# Mutating a minibinder against late control gene D protein

The binder covers an exposed β-strand edge on late control gene D protein (GPD), the hydrophobic side chains beside it, and the target's N-terminal loop. All structures and outcomes described here were computed, and none has been tested in the laboratory.

Target sequence: MKLARYDFTVVRGNNRPITFRFKTGAVGAAEPLDLSGGEIVLTLVSRLGLLRKSTGDADGLTVIPSAGALTWQPTLAESRAIPEGRLSTYEIEWRRPDGSQFTLLRGAITGVGGLADD

Starting 83-residue minibinder: GPPPVRLRATILYRTAAGRRRYVRVDRVVPAGSEEDAVRAAVPADAELLYVYKQVSEDPNDTVPAEGTFEVWFRAGFLDEPDD

The predicted pose of the binder on its target:
Amino acid sequence: MKLARYDFTVVRGNNRPITFRFKTGAVGAAEPLDLSGGEIVLTLVSRLGLLRKSTGDADGLTVIPSAGALTWQPTLAESRAIPEGRLSTYEIEWRRPDGSQFTLLRGAITGVGGLADD
Amino acid sequence: GPPPVRLRATILYRTAAGRRRYVRVDRVVPAGSEEDAVRAAVPADAELLYVYKQVSEDPNDTVPAEGTFEVWFRAGFLDEPDD
Repeated sequence: MKLARYDFTVVRGNNRPITFRFKTGAVGAAEPLDLSGGEIVLTLVSRLGLLRKSTGDADGLTVIPSAGALTWQPTLAESRAIPEGRLSTYEIEWRRPDGSQFTLLRGAITGVGGLADD
Repeated sequence: GPPPVRLRATILYRTAAGRRRYVRVDRVVPAGSEEDAVRAAVPADAELLYVYKQVSEDPNDTVPAEGTFEVWFRAGFLDEPDD
């Protein structure tokens, strides 16, 4: 059994942001999950290596905590490094100030070719 | 009527007997009916634990090009122990 699982697609050679909106509460009255405090880490693994992004590092992963919004802005080089096909996995972890840690999301990433890739 | 959209969802729920179950949905539905479609995919007496969903305004979309995605957790779900 898994926490939340989500598989998504990255267009290789495209640097448009990817936003995850986390919500909680009652069905029909859902509110943003407050992501205040701590650090959120994206880890992506493929045959080409490991990519790590952190909201603590100003490196293209940003959070708007009161909106429950986490945005990854890949660079063009990072998007091109994702292999074509369903060959990559990722996790998003929230490391809270009290020392607890949760996996907010995990899954596979499919890379697809971009029009500008040659 | 409302235009069709493509709904992709993964739903974790707890049955009335207390068991955790998954269902995945990949359907074309009228815009605005996505929440009804999510609820209809599980038994009426089940408790929803989390819902991931992605909605594409192109009903023929096989590869989503843009990355805004929604994940809902029932209150308290993140604090529960993993099975």

In the starting design, the binder's fourth strand paired with the target's backbone at R21 and K23, placing binder F69, V71 and F73 on the hydrophobic surface. Its other strands lay against the target's N-terminal loop. Each candidate was made from, and compared with, the best design so far.

## L78R

L78R gave a poorer predicted binder. The loop leucine had grazed target L33, F102 and L104, whereas arginine only brushed target L3. A charged group probably suited this nonpolar patch less well.

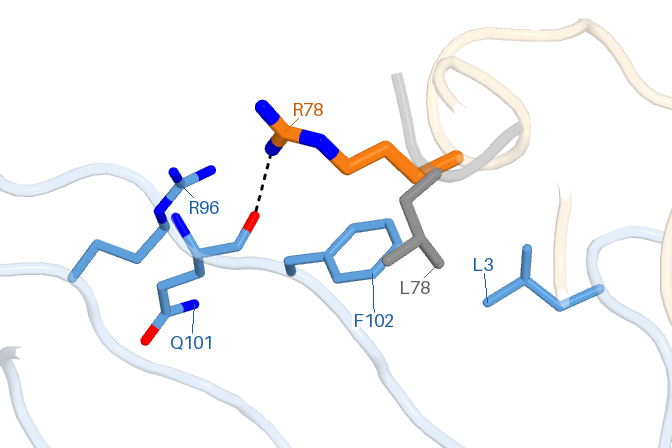
L78R near target L3, R96, Q101 and F102, with the old binder overlaid on the new pose, the old side chain gray, the new one orange and target residues blue. Dashes in these pictures mark polar contacts in a single prediction; only those that persist from model to model count as bonds in the text.

## A75Q

A75Q left the prediction about level and was not kept. The loop alanine lay at the fringe of target T24 and G25; glutamine rested against G25 without evident benefit.

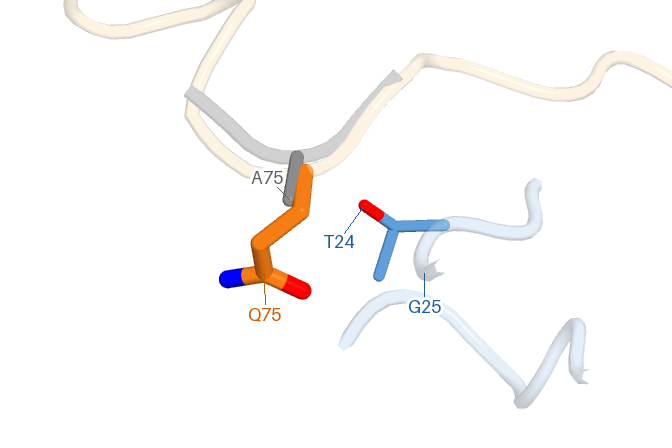
A75Q beside target T24 and G25.

## A75L/L78R

The A75L/L78R candidate was predicted to bind far worse. The original residues had made light contact around target G25 and F102, but the mutant could not be placed reliably, so no new contacts explain the result.

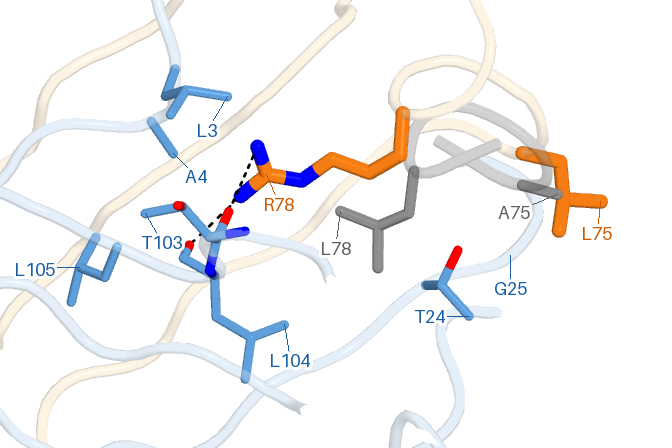
A75L/L78R with target L3, A4, T24, G25 and T103 to L105.

## F69I

F69I came out ahead in the prediction and became the best design so far. On the fourth strand, isoleucine kept the ring's contacts with target Y6, F8 and F20, lost I18, and extended the backbone pairing to T19. Binder R24, Y50 and Q54 also gained hydrogen bonds to the target's N-terminal loop. A smaller, β-branched residue, well suited to strands, may have let the chains settle together more closely.

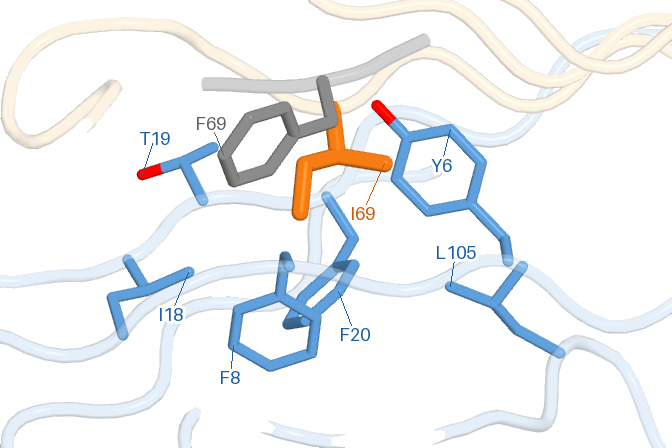
F69I among target Y6, F8, I18, T19 and F20.

## W72V

With W72V, the design was predicted to bind worse. The fourth-strand tryptophan had spread across target K23, T24, G25 and V27 and hydrogen-bonded to the G25 backbone. Valine reached only V27, apparently too small to cover this turn, and its side chain cannot donate a hydrogen bond.

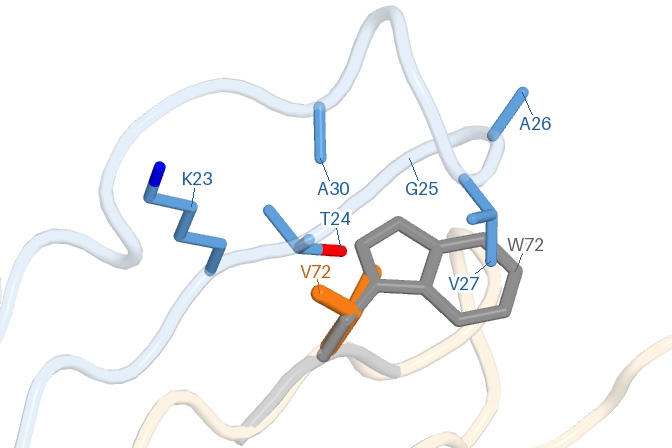
W72V beside target K23 to V27 and A30.

## V71F

V71F fell far behind in the prediction. Phenylalanine preserved the valine's strand pairing and its contacts with target F22 and L105, adding Y6 and F20. Elsewhere, however, the salt bridge from binder E66 to target R16 was among the losses. The ring may have been too bulky for the middle of the interface, displacing its neighbours.

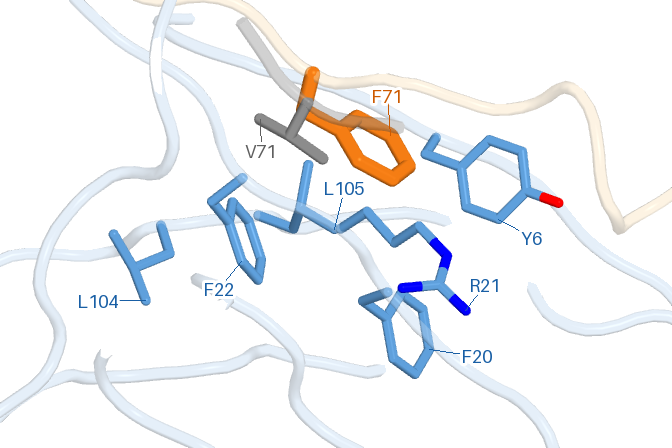
V71F among target Y6, F20, F22 and L105.

## F73S/R74K

F73S/R74K made a far poorer predicted binder. Serine retained part of the strand pairing but lost the phenylalanine's contacts with target L33, F102 and L104. Binder position 74 only skimmed target T24 and G25 with either side chain. Lost hydrophobic packing is the likelier cause, although neither mutation was tried alone.

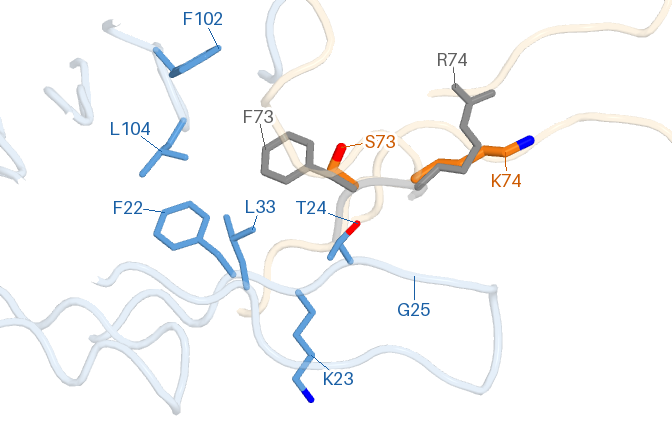
F73S/R74K with target F22 to G25, L33, F102 and L104.

## V63S

The V63S candidate came out behind in the prediction. Valine, in the loop before the fourth strand, had leaned on target T9 and V112, while serine kept only a faint contact with T9. The smaller, polar residue probably buried less of this surface.

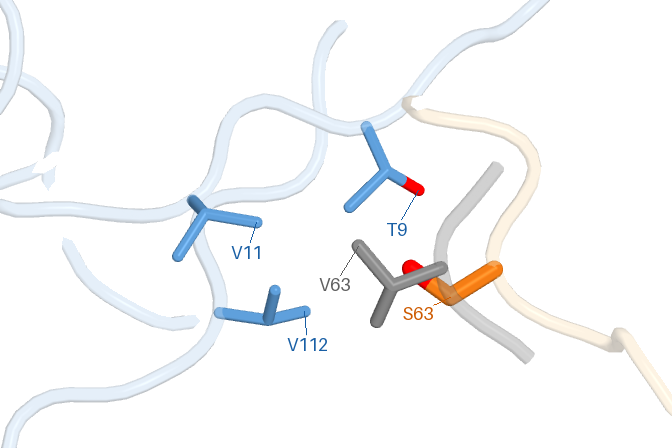
V63S near target T9, V11 and V112.

## E70Y

E70Y was predicted to bind worse. The fourth-strand glutamate had lain along target K23 and formed a salt bridge with it. Tyrosine rested on target R21 instead, which seemingly did not compensate for the lost charge pair.

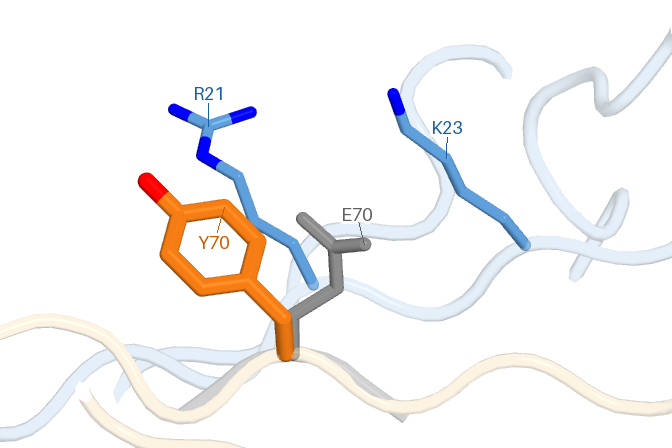
E70Y beside target R21 and K23.

## L78F

L78F yielded a poorer predicted binder. Phenylalanine kept the leucine's contacts with target L33 and F102 and added L104, while binder V63 lost contact with target T9. The local contacts do not explain the decline.

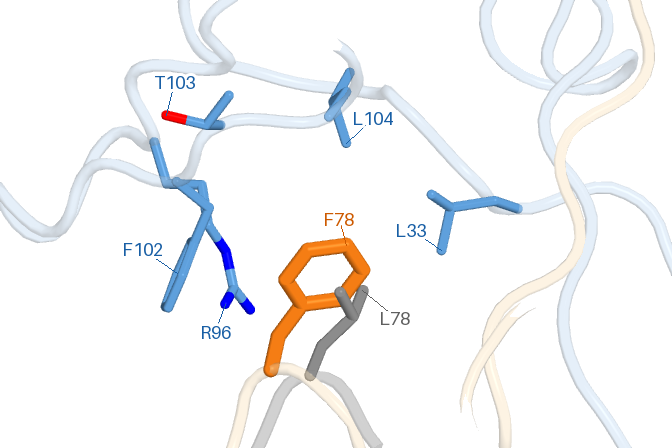
L78F near target L33, R96, F102 and L104.

## P81I

The prediction put P81I behind the best design so far. Neither residue at this loop position touched the target consistently. Binder L78 shifted from target F102 to L104, and binder V63 left target V112, so replacing the rigid proline may have acted indirectly.

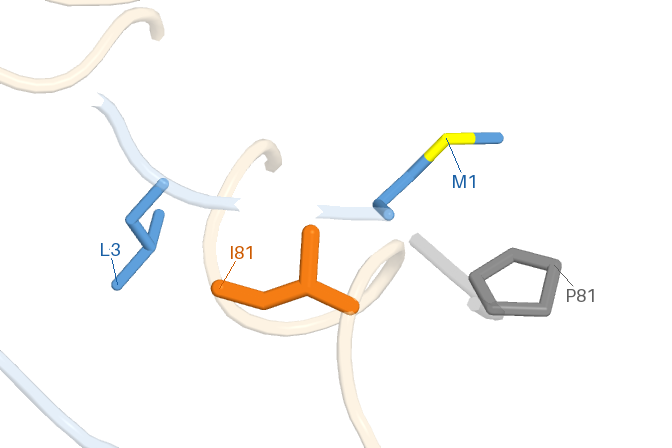
P81I with target M1 and L3, the old binder overlaid on the new pose.

## Y52A

Y52A was predicted to bind far better and was carried forward with F69I. The third-strand tyrosine had contacted target Y6 and L105; alanine touched only Y6. Around it, binder T10 met target R5, and binder Y22 and Y50 gained hydrogen bonds to the backbone of target L3 and R5, respectively, although some earlier contacts disappeared. Removing the ring plausibly gave the target's N-terminal loop room to lie more comfortably across the binder's sheet.

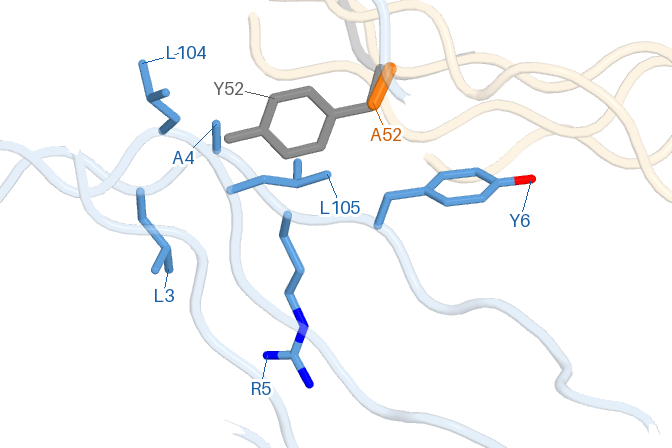
Y52A with target L3 to Y6, L104 and L105.

## D79E

D79E made little difference to the prediction and was set aside. The loop aspartate had no persistent target contact by this stage. The longer glutamate reached target F102, but binder F77 lost contact with target K2.

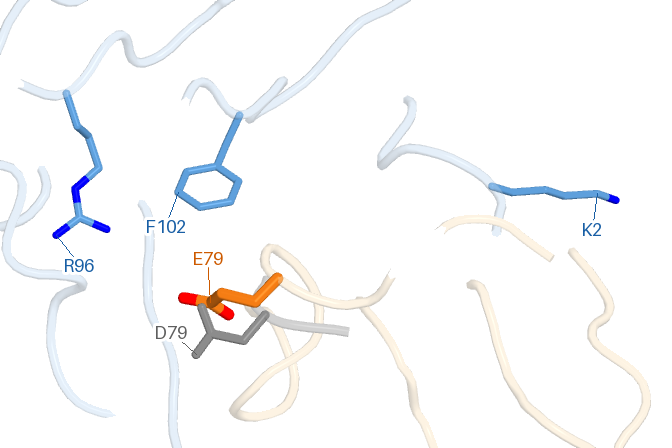
D79E near target K2, R96 and F102.

## V63E/A75E

V63E/A75E was predicted to bind about equally well and was not retained. Valine had rested on target V112, and alanine had contacted target G25 and shared a backbone hydrogen bond with it. Both glutamates made only glancing contacts. New packing of binder L12 against target K2 and binder A65 against target T9 may have offset the losses.

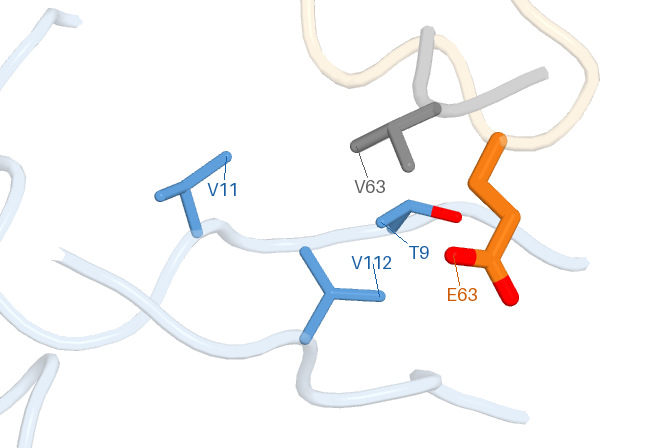
V63E near target T9, V11 and V112.

## Y50A/P64M

Y50A/P64M produced a better predicted binder, and both mutations were kept. Alanine on the third strand still touched target A4 but gave up the tyrosine's contacts with L3 and R5. Methionine in the loop touched target T9 more lightly than proline had. Meanwhile, binder R8 gained packing and a backbone hydrogen bond with target Y6, and binder L12 met target K2. Reduced bulk may again have helped seat the N-terminal loop, but the two mutations' effects cannot be separated.

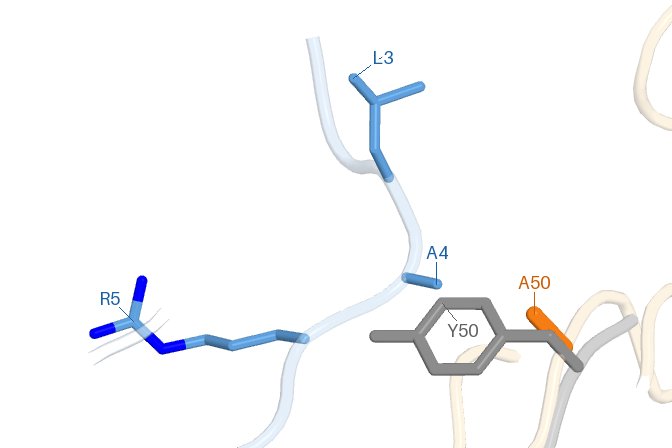
Y50A beside target L3, A4 and R5.

## A75P

A75P came out roughly even in the prediction and was not adopted. Proline sat against target G25 as alanine had. Binder W72 and F73 lost packing and a backbone hydrogen bond, respectively, with that glycine, at no clear cost.

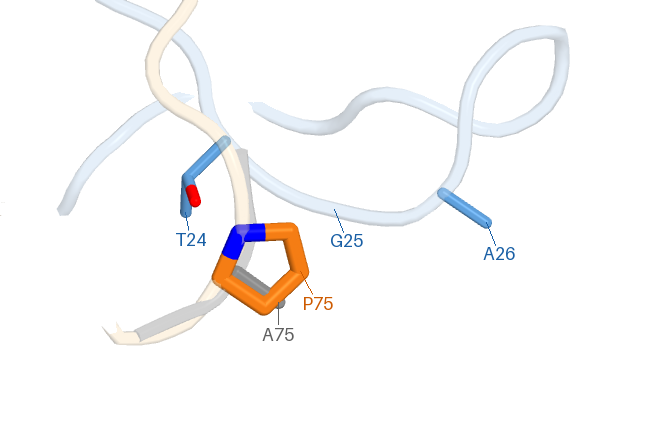
A75P beside target T24, G25 and A26.

## Y50A/Y52A/P64M/F69I

The best design overall carried Y50A/Y52A/P64M/F69I. It was a far better predicted binder than the start, with a confidently modelled interface.

Final sequence: GPPPVRLRATILYRTAAGRRRYVRVDRVVPAGSEEDAVRAAVPADAELLAVAKQVSEDPNDTVMAEGTIEVWFRAGFLDEPDD

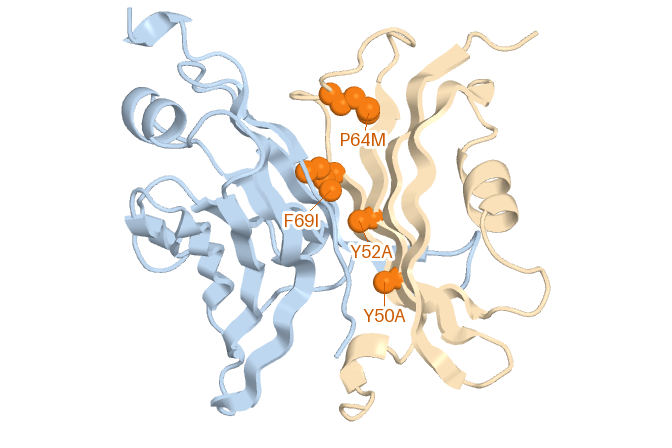
The final complex, with the target pale blue, the binder pale orange and the side chains of Y50A/Y52A/P64M/F69I as orange spheres.

The predictions favor a binder strand paired with target T19 to G25 and carrying hydrophobic side chains of graded size. On the binder, that means isoleucine at 69, compact valine at 71, and probably a large nonpolar residue at 73 to cover target L33 and L104. On the strand's other face, they favor glutamate at 70 opposite target K23 and tryptophan at 72 across the adjoining turn.

Beneath the target's N-terminal loop, alanine was strongly preferred to tyrosine at binder position 52, and a small residue may also suit position 50. In the binder's loops, leucine fared best at 78, proline beat isoleucine at 81, and valine beat serine at 63, while position 75 tolerated several replacements. The predictions argue against phenylalanine at 69, 71 or 78, arginine at 78, and stripping the aromatic side chains from 72 or, most likely, 73.